Client: The target is the MPN domain of UPF0758 protein CA_C1241 from Clostridium acetobutylicum.

Target sequence: KITSPKEAANLVMEQLRSFNKEHLYVIMLNTKNIVIKISDVSVGSLNSSIVHPREVYVEPILKHAASIILCHNHPSGDPKPSNEDLNITKRLYECSKFIGIELLDHIIIGDGIYISLKEEGLL

Starting minibinder: DLEELARIARTAPSADAARRRYIAFFRRKLGESTDEGADAVVDFFIARQEFIARHGPERIDEWFDLLEQ

The predicted pose of the binder on its target:
């Protein structure tokens, strides 16, 4: 059960912090915030022209997730969000509203540290 | 976008017409190239809207709980 950005980050930190490329994980949650599944949906730099909303939302729809959390890493170890991180987050957030699966947060993983876009007021 | 979906629900002359318009909408928004690729999303959307219409949006967790079965 995930009840905070810290819990979500801790769940994926050791996997994501070790990658030498950017990976985007989707954490799928039920109505009780229990993890249904975590999927690696993209490898390589996050870019709104490369990450398509269908690739993020199709599996959550099929698994009947009530909500999702996005997590991706910066191989540099610095979790500071880029403009492209913010752009893709905004696009996926807009999709969540018409699809009906809530996007709870986007967490950026560095080397043992993270930033939650929700905690930063960016989501 | 939400306004376009509401307009489809209000103005479509039949359920089949509404479904075709939903497929076109979701194909455009998700980048799906085929009607069949959008079917699951449209099925999910329609079922959700029907539950909300019958029971209210505040009870949506009950709908998700039923889907887990």
């Amino acid at each position: 059960k995930i009840t905070s950005p810290k819990e979500a980050a801790n769940l994926v930190m050791e996997q994501l912090r070790s990658f030498n490329k950017e990976h985007l994980y989707v954490i799928m949650l039920n109505t009780k915030n229990i993890v249904i599944k975590i999927s690696d949906v993209s490898v390589g730099s996050l870019n709104s022209s490369i990450v398509h909303p269908r690739e993020v939302y199709v599996e959550p729809i099929l698994k009947h997730a009530a909500s999702i959390i996005l997590c991706h890493n910066h191989p540099s170890g610095d979790p500071k969000p880029s403009n492209e991180d913010l752009n893709i987050t905004k696009r996926l957030y807009e999709c969540s509203k018409f699809i009906g699966i809530e996007l709870l947060d986007h967490i950026i993983i560095g080397d043992g540290i993270y930033i939650s876009l929700k905690e930063e007021g960016l989501l | 976008d939400l306004e376009e979906l509401a307009r489809i629900a209000r103005t479509a002359p039949s359920a089949d017409a509404a479904r075709r318009r939903y497929i076109a909408f979701f194909r455009r928004k998700l980048g799906e190239s085929t009607d069949e690729g959008a079917d699951a999303v449209v099925d999910f959307f329609i079922a959700r809207q029907e539950f909300i219409a019958r029971h209210g949006p505040e009870r949506i967790d009950e709908w998700f709980d039923l889907l887990e079965q």

Consultant: Every structure and binding outcome here is computed, not measured.

Client: The first step changes binder Phe64 to Leu. Its ring, on helix 4, rests against target Thr31, Ala65 and Ala66. What happens?

Consultant: The variant scores below the start and has no reliable bound pose. Leucine probably covers this patch of small residues less well than a broad ring. The start remains the working design.

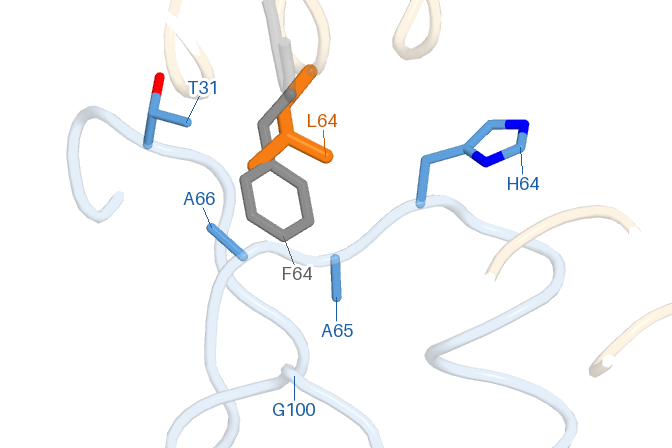
Binder Phe64 to Leu, with the old side chain gray, the new one orange, and target residues, including Thr31, Ala65 and Ala66, blue. Each close-up shows one of several predicted models, with close polar atoms joined by dashes; some don't hold up in repeat predictions, and the text doesn't count them.

Client: What about Phe64 to Ile together with Glu32 to Asp? Binder Glu32, in a loop, forms a salt bridge with target Arg54.

Consultant: Predicted binding is weaker, and the binder's placement is uncertain. Aspartate has less reach and isoleucine lacks the ring, so either could be responsible.

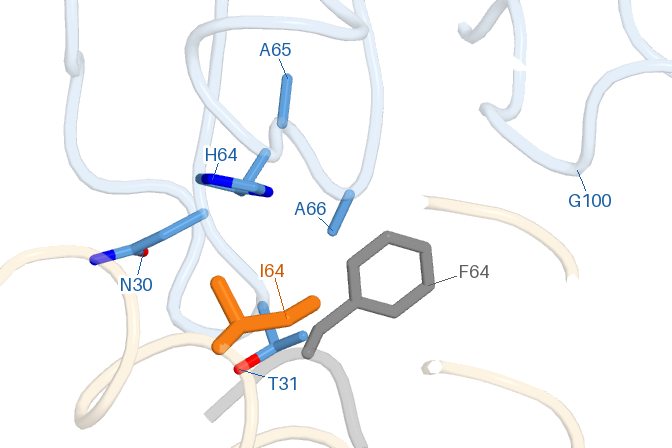
Binder Phe64 to Ile, near target Thr31, Ala65 and Ala66.

Client: Next come Phe25 to Trp and Phe44 to Ile. Binder Phe25, on helix 2, touches target Phe98, while Phe44, on helix 3, meets target Ile61 and Ile101.

Consultant: This pair scores below the working design, with no trustworthy pose. Both changes reshape hydrophobic contacts and may spoil the fit, but their effects cannot be separated.

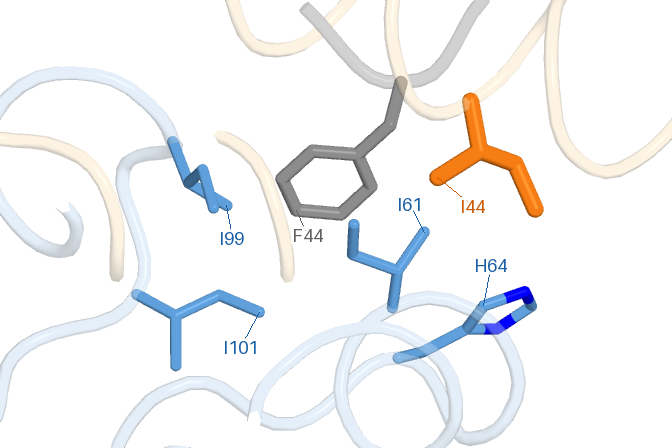
Binder Phe44 to Ile, near target Ile61, Ile99 and Ile101.

Client: Suppose that ring beside target Phe98 changes differently, Phe25 to Met, along with Glu68 to Tyr. Binder Glu68, on helix 4, hydrogen-bonds to target Asn30.

Consultant: The variant is predicted to bind more weakly. Its contacts are unresolved, though losing either the aromatic packing or the polar bond is a plausible cost.

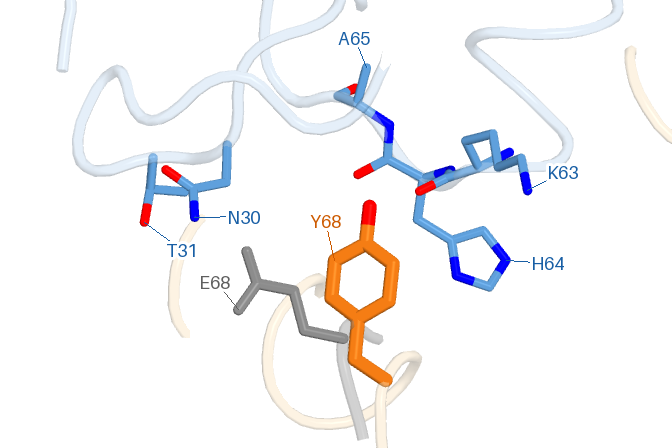
Binder Glu68 to Tyr, overlaid on the earlier design's pose, near target Asn30, Lys63 and His64.

Client: And Leu30 to Tyr with Arg48 to Phe? Binder Leu30, on helix 2, lies against target Pro53 and Arg54, and Arg48, on helix 3, against target Gly100.

Consultant: That scores below the working design too, and no dependable pose emerges. The new rings may be hard to accommodate, and phenylalanine gives up arginine's hydrogen-bonding groups.

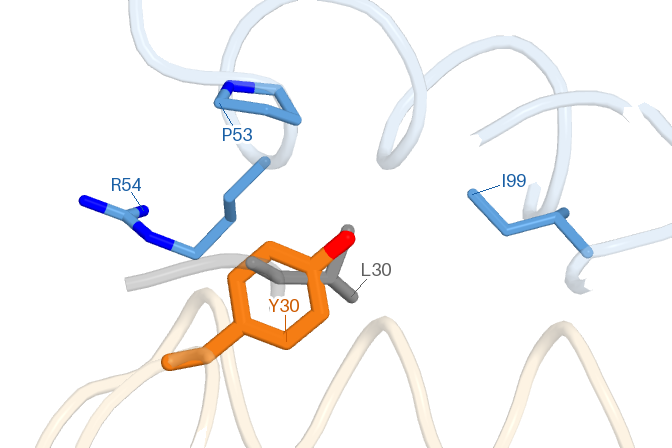
Binder Leu30 to Tyr, overlaid on the earlier design's pose, near target Pro53, Arg54 and Ile99.

Client: Now Phe64 to Ile is paired with Leu67 to Tyr. Binder Leu67, also on helix 4, touches target His64 and hydrogen-bonds to it through its own backbone.

Consultant: Weaker binding is predicted, without a clear arrangement of the complex. Losing the ring at binder position 64 may suffice to explain it, though tyrosine could contribute. The start is still the working design.

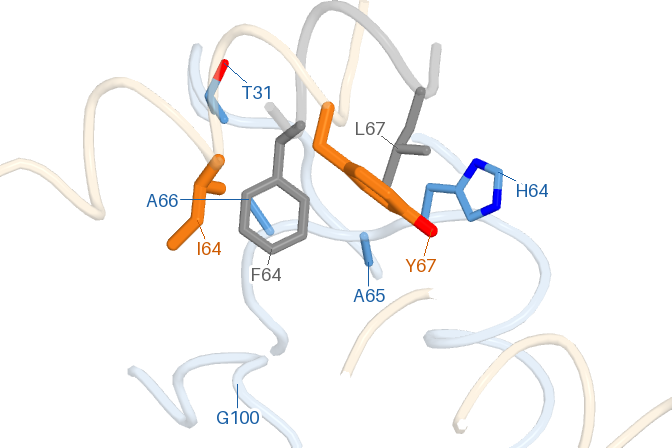
Binder Phe64 to Ile and Leu67 to Tyr, near target Thr31, His64, Ala65 and Ala66.

Client: What does Gly37 to Glu do? This helix 3 glycine makes no consistent contact with the target.

Consultant: It scores above the start and becomes the working design. Binder Glu37 forms a salt bridge with target Arg54 and leans on target Val58. Binder Glu32 loses its own bridge to that arginine, while Leu30 gains contact with target Cys95, Phe98 and Ile99. A helix may present the charge better than a loop, and replacing glycine probably steadies that helix.

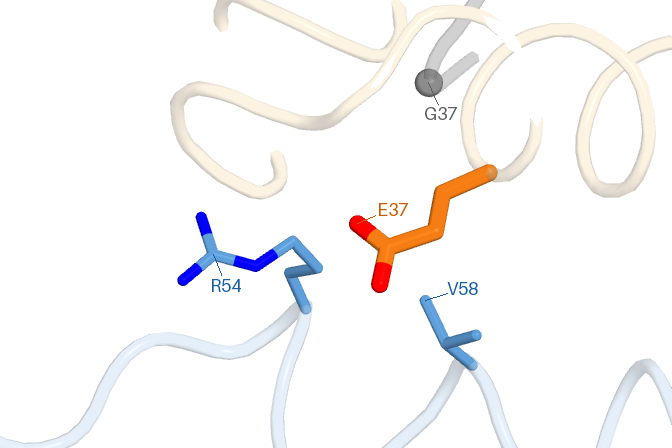
Binder Gly37 to Glu, near target Arg54 and Val58.

Client: From there, take Phe26 to Val with Leu67 to Tyr. Binder Phe26, on helix 2, contacts target Phe98, and Leu67 still meets target His64.

Consultant: The result falls far below the working design and cannot be placed with confidence. Valine may leave a gap beside target Phe98, but the tyrosine could also be at fault.

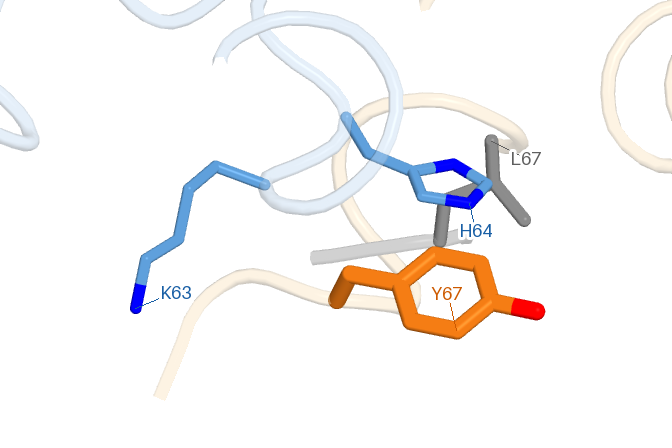
Binder Leu67 to Tyr, near target Lys63 and His64.

Client: How about Phe44 to Ala alone, where the binder's ring meets target Ile61 and Ile101?

Consultant: It is predicted to bind far more weakly, with no credible pose. A methyl group presumably cannot fill the space against those isoleucines.

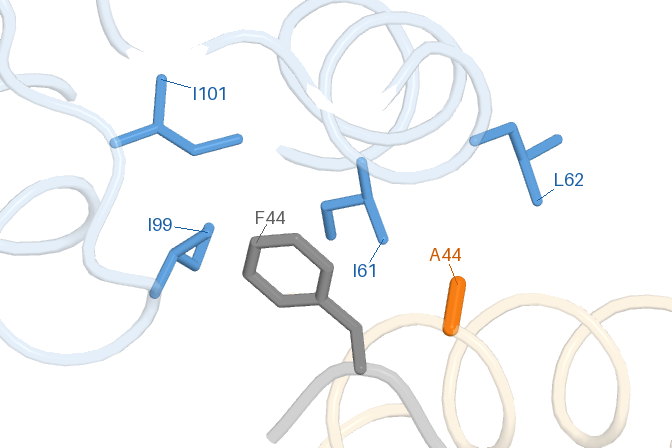
Binder Phe44 to Ala, near target Ile61, Leu62, Ile99 and Ile101.

Client: Its helix 3 neighbour only grazes target Phe98. What comes of Phe45 to His?

Consultant: This scores above the working design and is kept. Binder His45 still just brushes target Phe98, but binder Arg48 now hydrogen-bonds to the backbone of target Phe98 and Ile99. The benefit seems indirect, perhaps because a smaller, more polar neighbour lets the arginine settle.

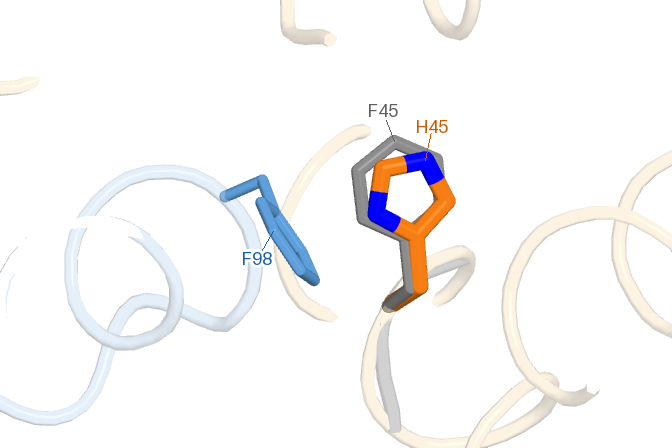
Binder Phe45 to His, near target Phe98.

Client: Then consider Arg48 to Gln. Besides making those bonds, the binder's arginine lies over target Gly100.

Consultant: Predicted binding weakens, so arginine stays. Glutamine retains only the bond to the target Ile99 backbone, and binder Asp65 loses a salt bridge with target Lys32. Arginine's length and spread of hydrogen-bond donors probably suit these backbone carbonyls better.

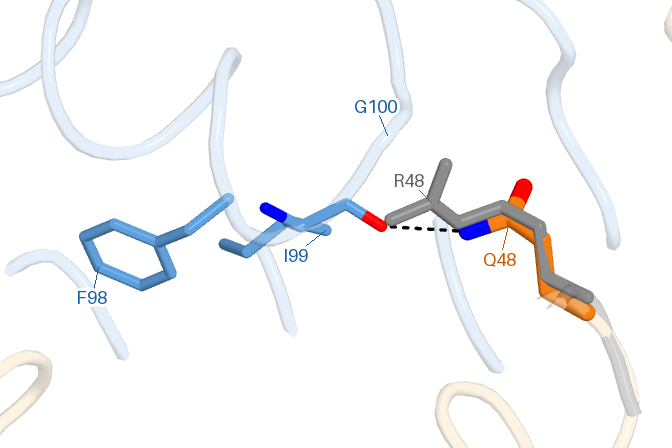
Binder Arg48 to Gln, near target Phe98, Ile99 and Gly100.

Client: Binder Leu5, on helix 1, has only marginal contact with target Phe98. What follows from Leu5 to Ala?

Consultant: It scores far below the working design, and its pose is unreliable. So faint a contact does not explain the drop. The leucine may instead support the packing of the binder's own helices.

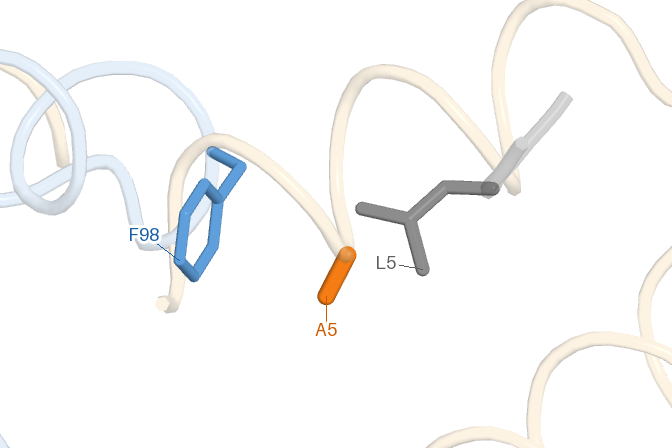
Binder Leu5 to Ala, overlaid on the earlier design's pose, near target Phe98.

Client: The next step combines Glu32 to Pro and Glu68 to Gln. Binder Glu32 now bonds through its backbone to target Arg54, and Glu68 touches and hydrogen-bonds to target Asn30.

Consultant: Together they are predicted to bind more tightly, and both carry forward. Binder Pro32 keeps the backbone bond, while Gln68 switches to bonding with the backbone of target Lys63 and His64. Proline may stiffen the loop, and glutamine's amide can donate hydrogen bonds that a carboxylate cannot. Neither change can take sole credit.

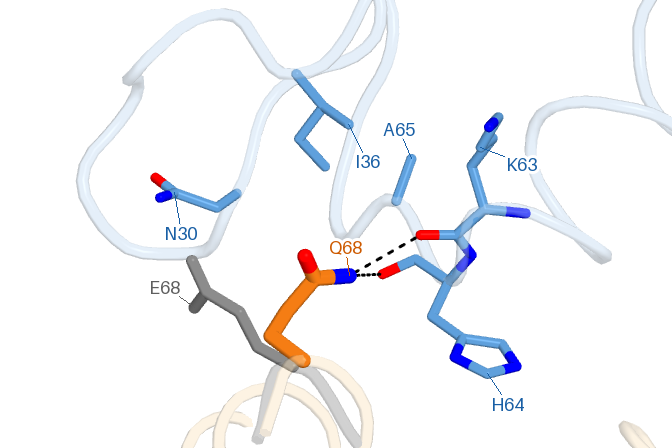
Binder Glu68 to Gln, near target Asn30, Lys63 and His64.

Client: What about Lys29 to Tyr? This helix 2 lysine lies against target Phe98.

Consultant: The variant scores far below the working design. Tyrosine still contacts target Phe98, while binder Leu5 gains contact with that ring and binder Leu30 loses it. Crowding is possible, but these modest shifts hardly account for so large a fall.

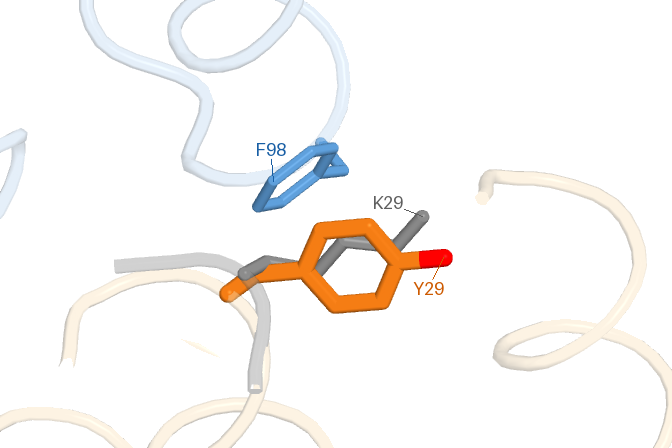
Binder Lys29 to Tyr, near target Phe98.

Client: And Ser33 to Leu, at a binder loop position that scarcely reaches target Arg54?

Consultant: Tighter binding is predicted, and the change joins the working design. Leucine only skims target Arg54 and Val58, though binder Pro32 now rests on that arginine. Binder Leu30 loses contact with target Cys95, and binder Phe44 with target Ile99. The contacts give no clear reason, although the loop may sit better.

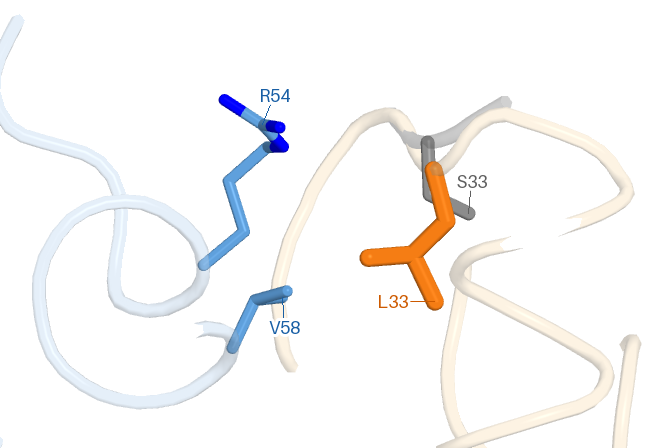
Binder Ser33 to Leu, near target Arg54 and Val58.

Client: Binder Gln68 bonds to the backbone of target Lys63 and His64. How does Gln68 to Val fare?

Consultant: It comes out below the working design. Valine hardly reaches target His64, and its side chain cannot hydrogen-bond. That loss probably outweighs the contact binder Phe44 regains with target Ile99.

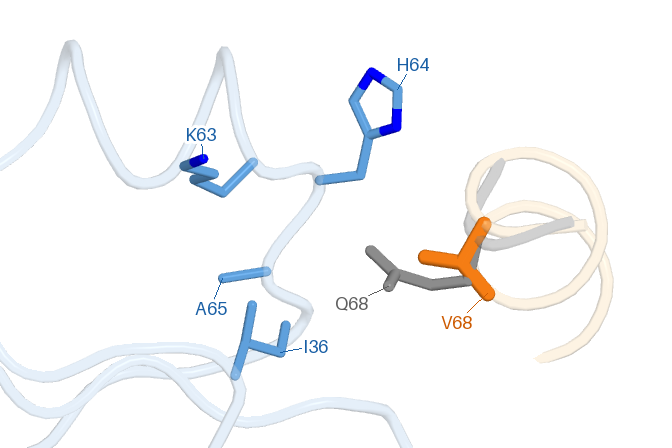
Binder Gln68 to Val, near target Ile36, Lys63 and His64.

Client: Back on helix 1, what about Leu5 to Val? The leucine still only grazes target Phe98.

Consultant: The two score about level, so the working design keeps leucine. Valine's contact is similarly faint. Binder Leu2 gains contact with target Lys97, and binder Pro32 stops packing against target Arg54. Set beside the alanine result, this suggests that a branched hydrophobic side chain is enough to support the fold.

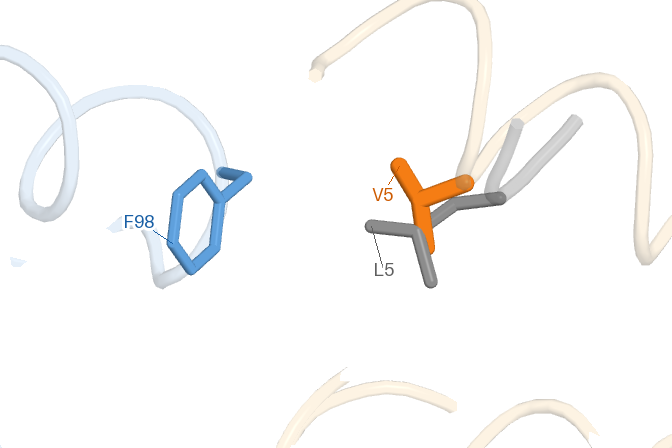
Binder Leu5 to Val, near target Phe98.

Client: What does Phe64 to Leu do in the present working design? The ring still covers target Thr31, Ala65 and Ala66.

Consultant: Here it is predicted to bind far more weakly. Leucine reaches target Thr31 and Ala66 but misses Ala65. Binder Phe44 also loses target Ile101, and binder Arg48 loses its bonds to the target backbone. The ring therefore seems to help seat helix 3 as well as its own helix.

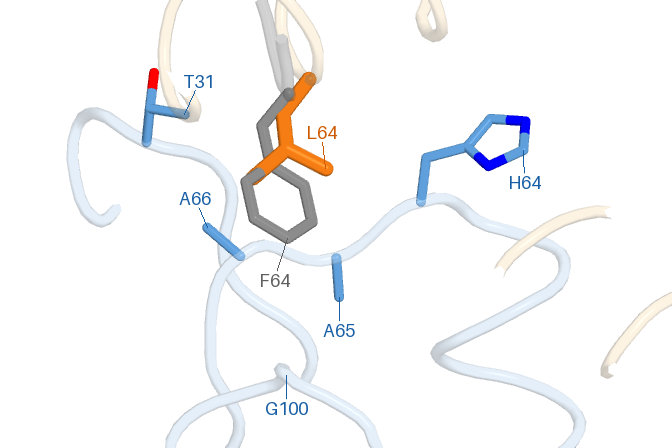
Binder Phe64 to Leu, near target Thr31, Ala65, Ala66 and Gly100.

Client: Now take Leu30 to Ile with Phe44 to His. Binder Leu30 touches target Arg54, Phe98 and Ile99, with a backbone-to-backbone hydrogen bond to that arginine. Binder Phe44 meets target Ile61 and Ile101.

Consultant: The pair scores above the working design, and both are kept. Binder Ile30 retains the backbone bond and touches target Pro53, Arg54 and Phe98. Binder His44 still meets both isoleucines and adds a hydrogen bond to the target Ile99 backbone, while binder Leu67 loses its backbone bond to target His64. Histidine may help by combining a ring with a polar group, but its share cannot be separated from isoleucine's.

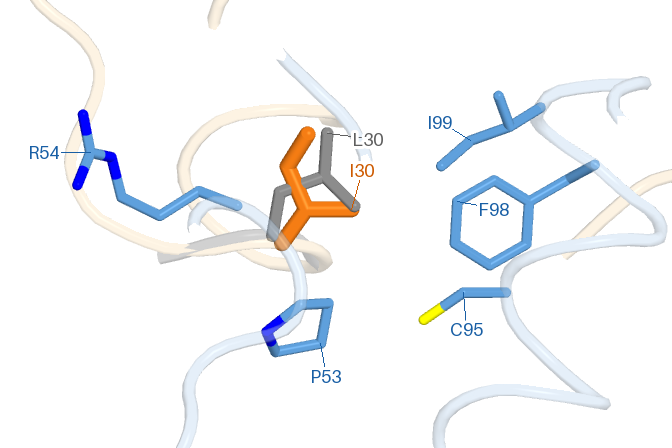
Binder Leu30 to Ile, near target Pro53, Arg54, Phe98 and Ile99.

Client: Which design is best overall?

Consultant: That one, which scores far above the start and has a confidently predicted interface. It carries Leu30 to Ile, Glu32 to Pro, Ser33 to Leu, Gly37 to Glu, Phe44 to His, Phe45 to His and Glu68 to Gln.

Final sequence: DLEELARIARTAPSADAARRRYIAFFRRKIGPLTDEEADAVVDHHIARQEFIARHGPERIDEWFDLLQQ

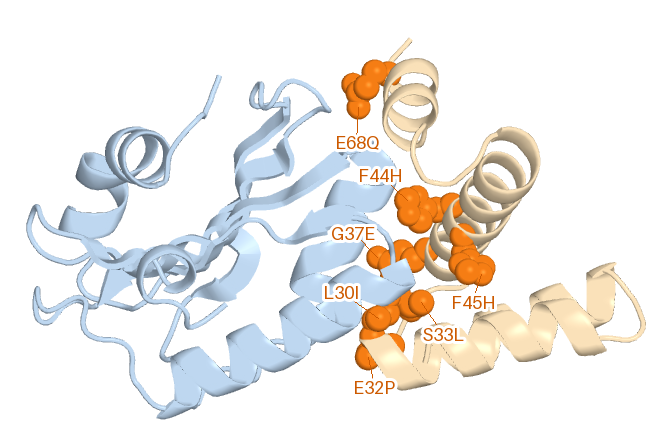
The whole final complex, with the target pale blue, the binder pale orange, and side chains that differ from the start as orange spheres.

Client: So what does this target want from a binder?

Consultant: The predictions favor hydrophobic packing combined with hydrogen bonds to the target's backbone. Target Phe98 is surrounded by binder Asp1, Leu2, Phe25, Phe26, Lys29 and Ile30. Target Arg54 is best met by glutamate at binder position 37, with Pro32 and Leu33 alongside.

On helix 3, the models prefer a ring at binder position 44 against target Ile61 and Ile101, histidine at 45, and arginine at 48 to reach the backbone of target Phe98 and Ile99. On helix 4, they favor phenylalanine at 64 over target Thr31, Ala65 and Ala66, and glutamine at 68 for the backbone of target Lys63 and His64.

In the binder, they argue against leucine at 64, alanine at 44 or 5, tyrosine at 29, glutamine at 48 and valine at 68. Evidence at positions 25, 26, 30, 32 and 67, and for histidine at 44, is less certain because those changes come only in pairs.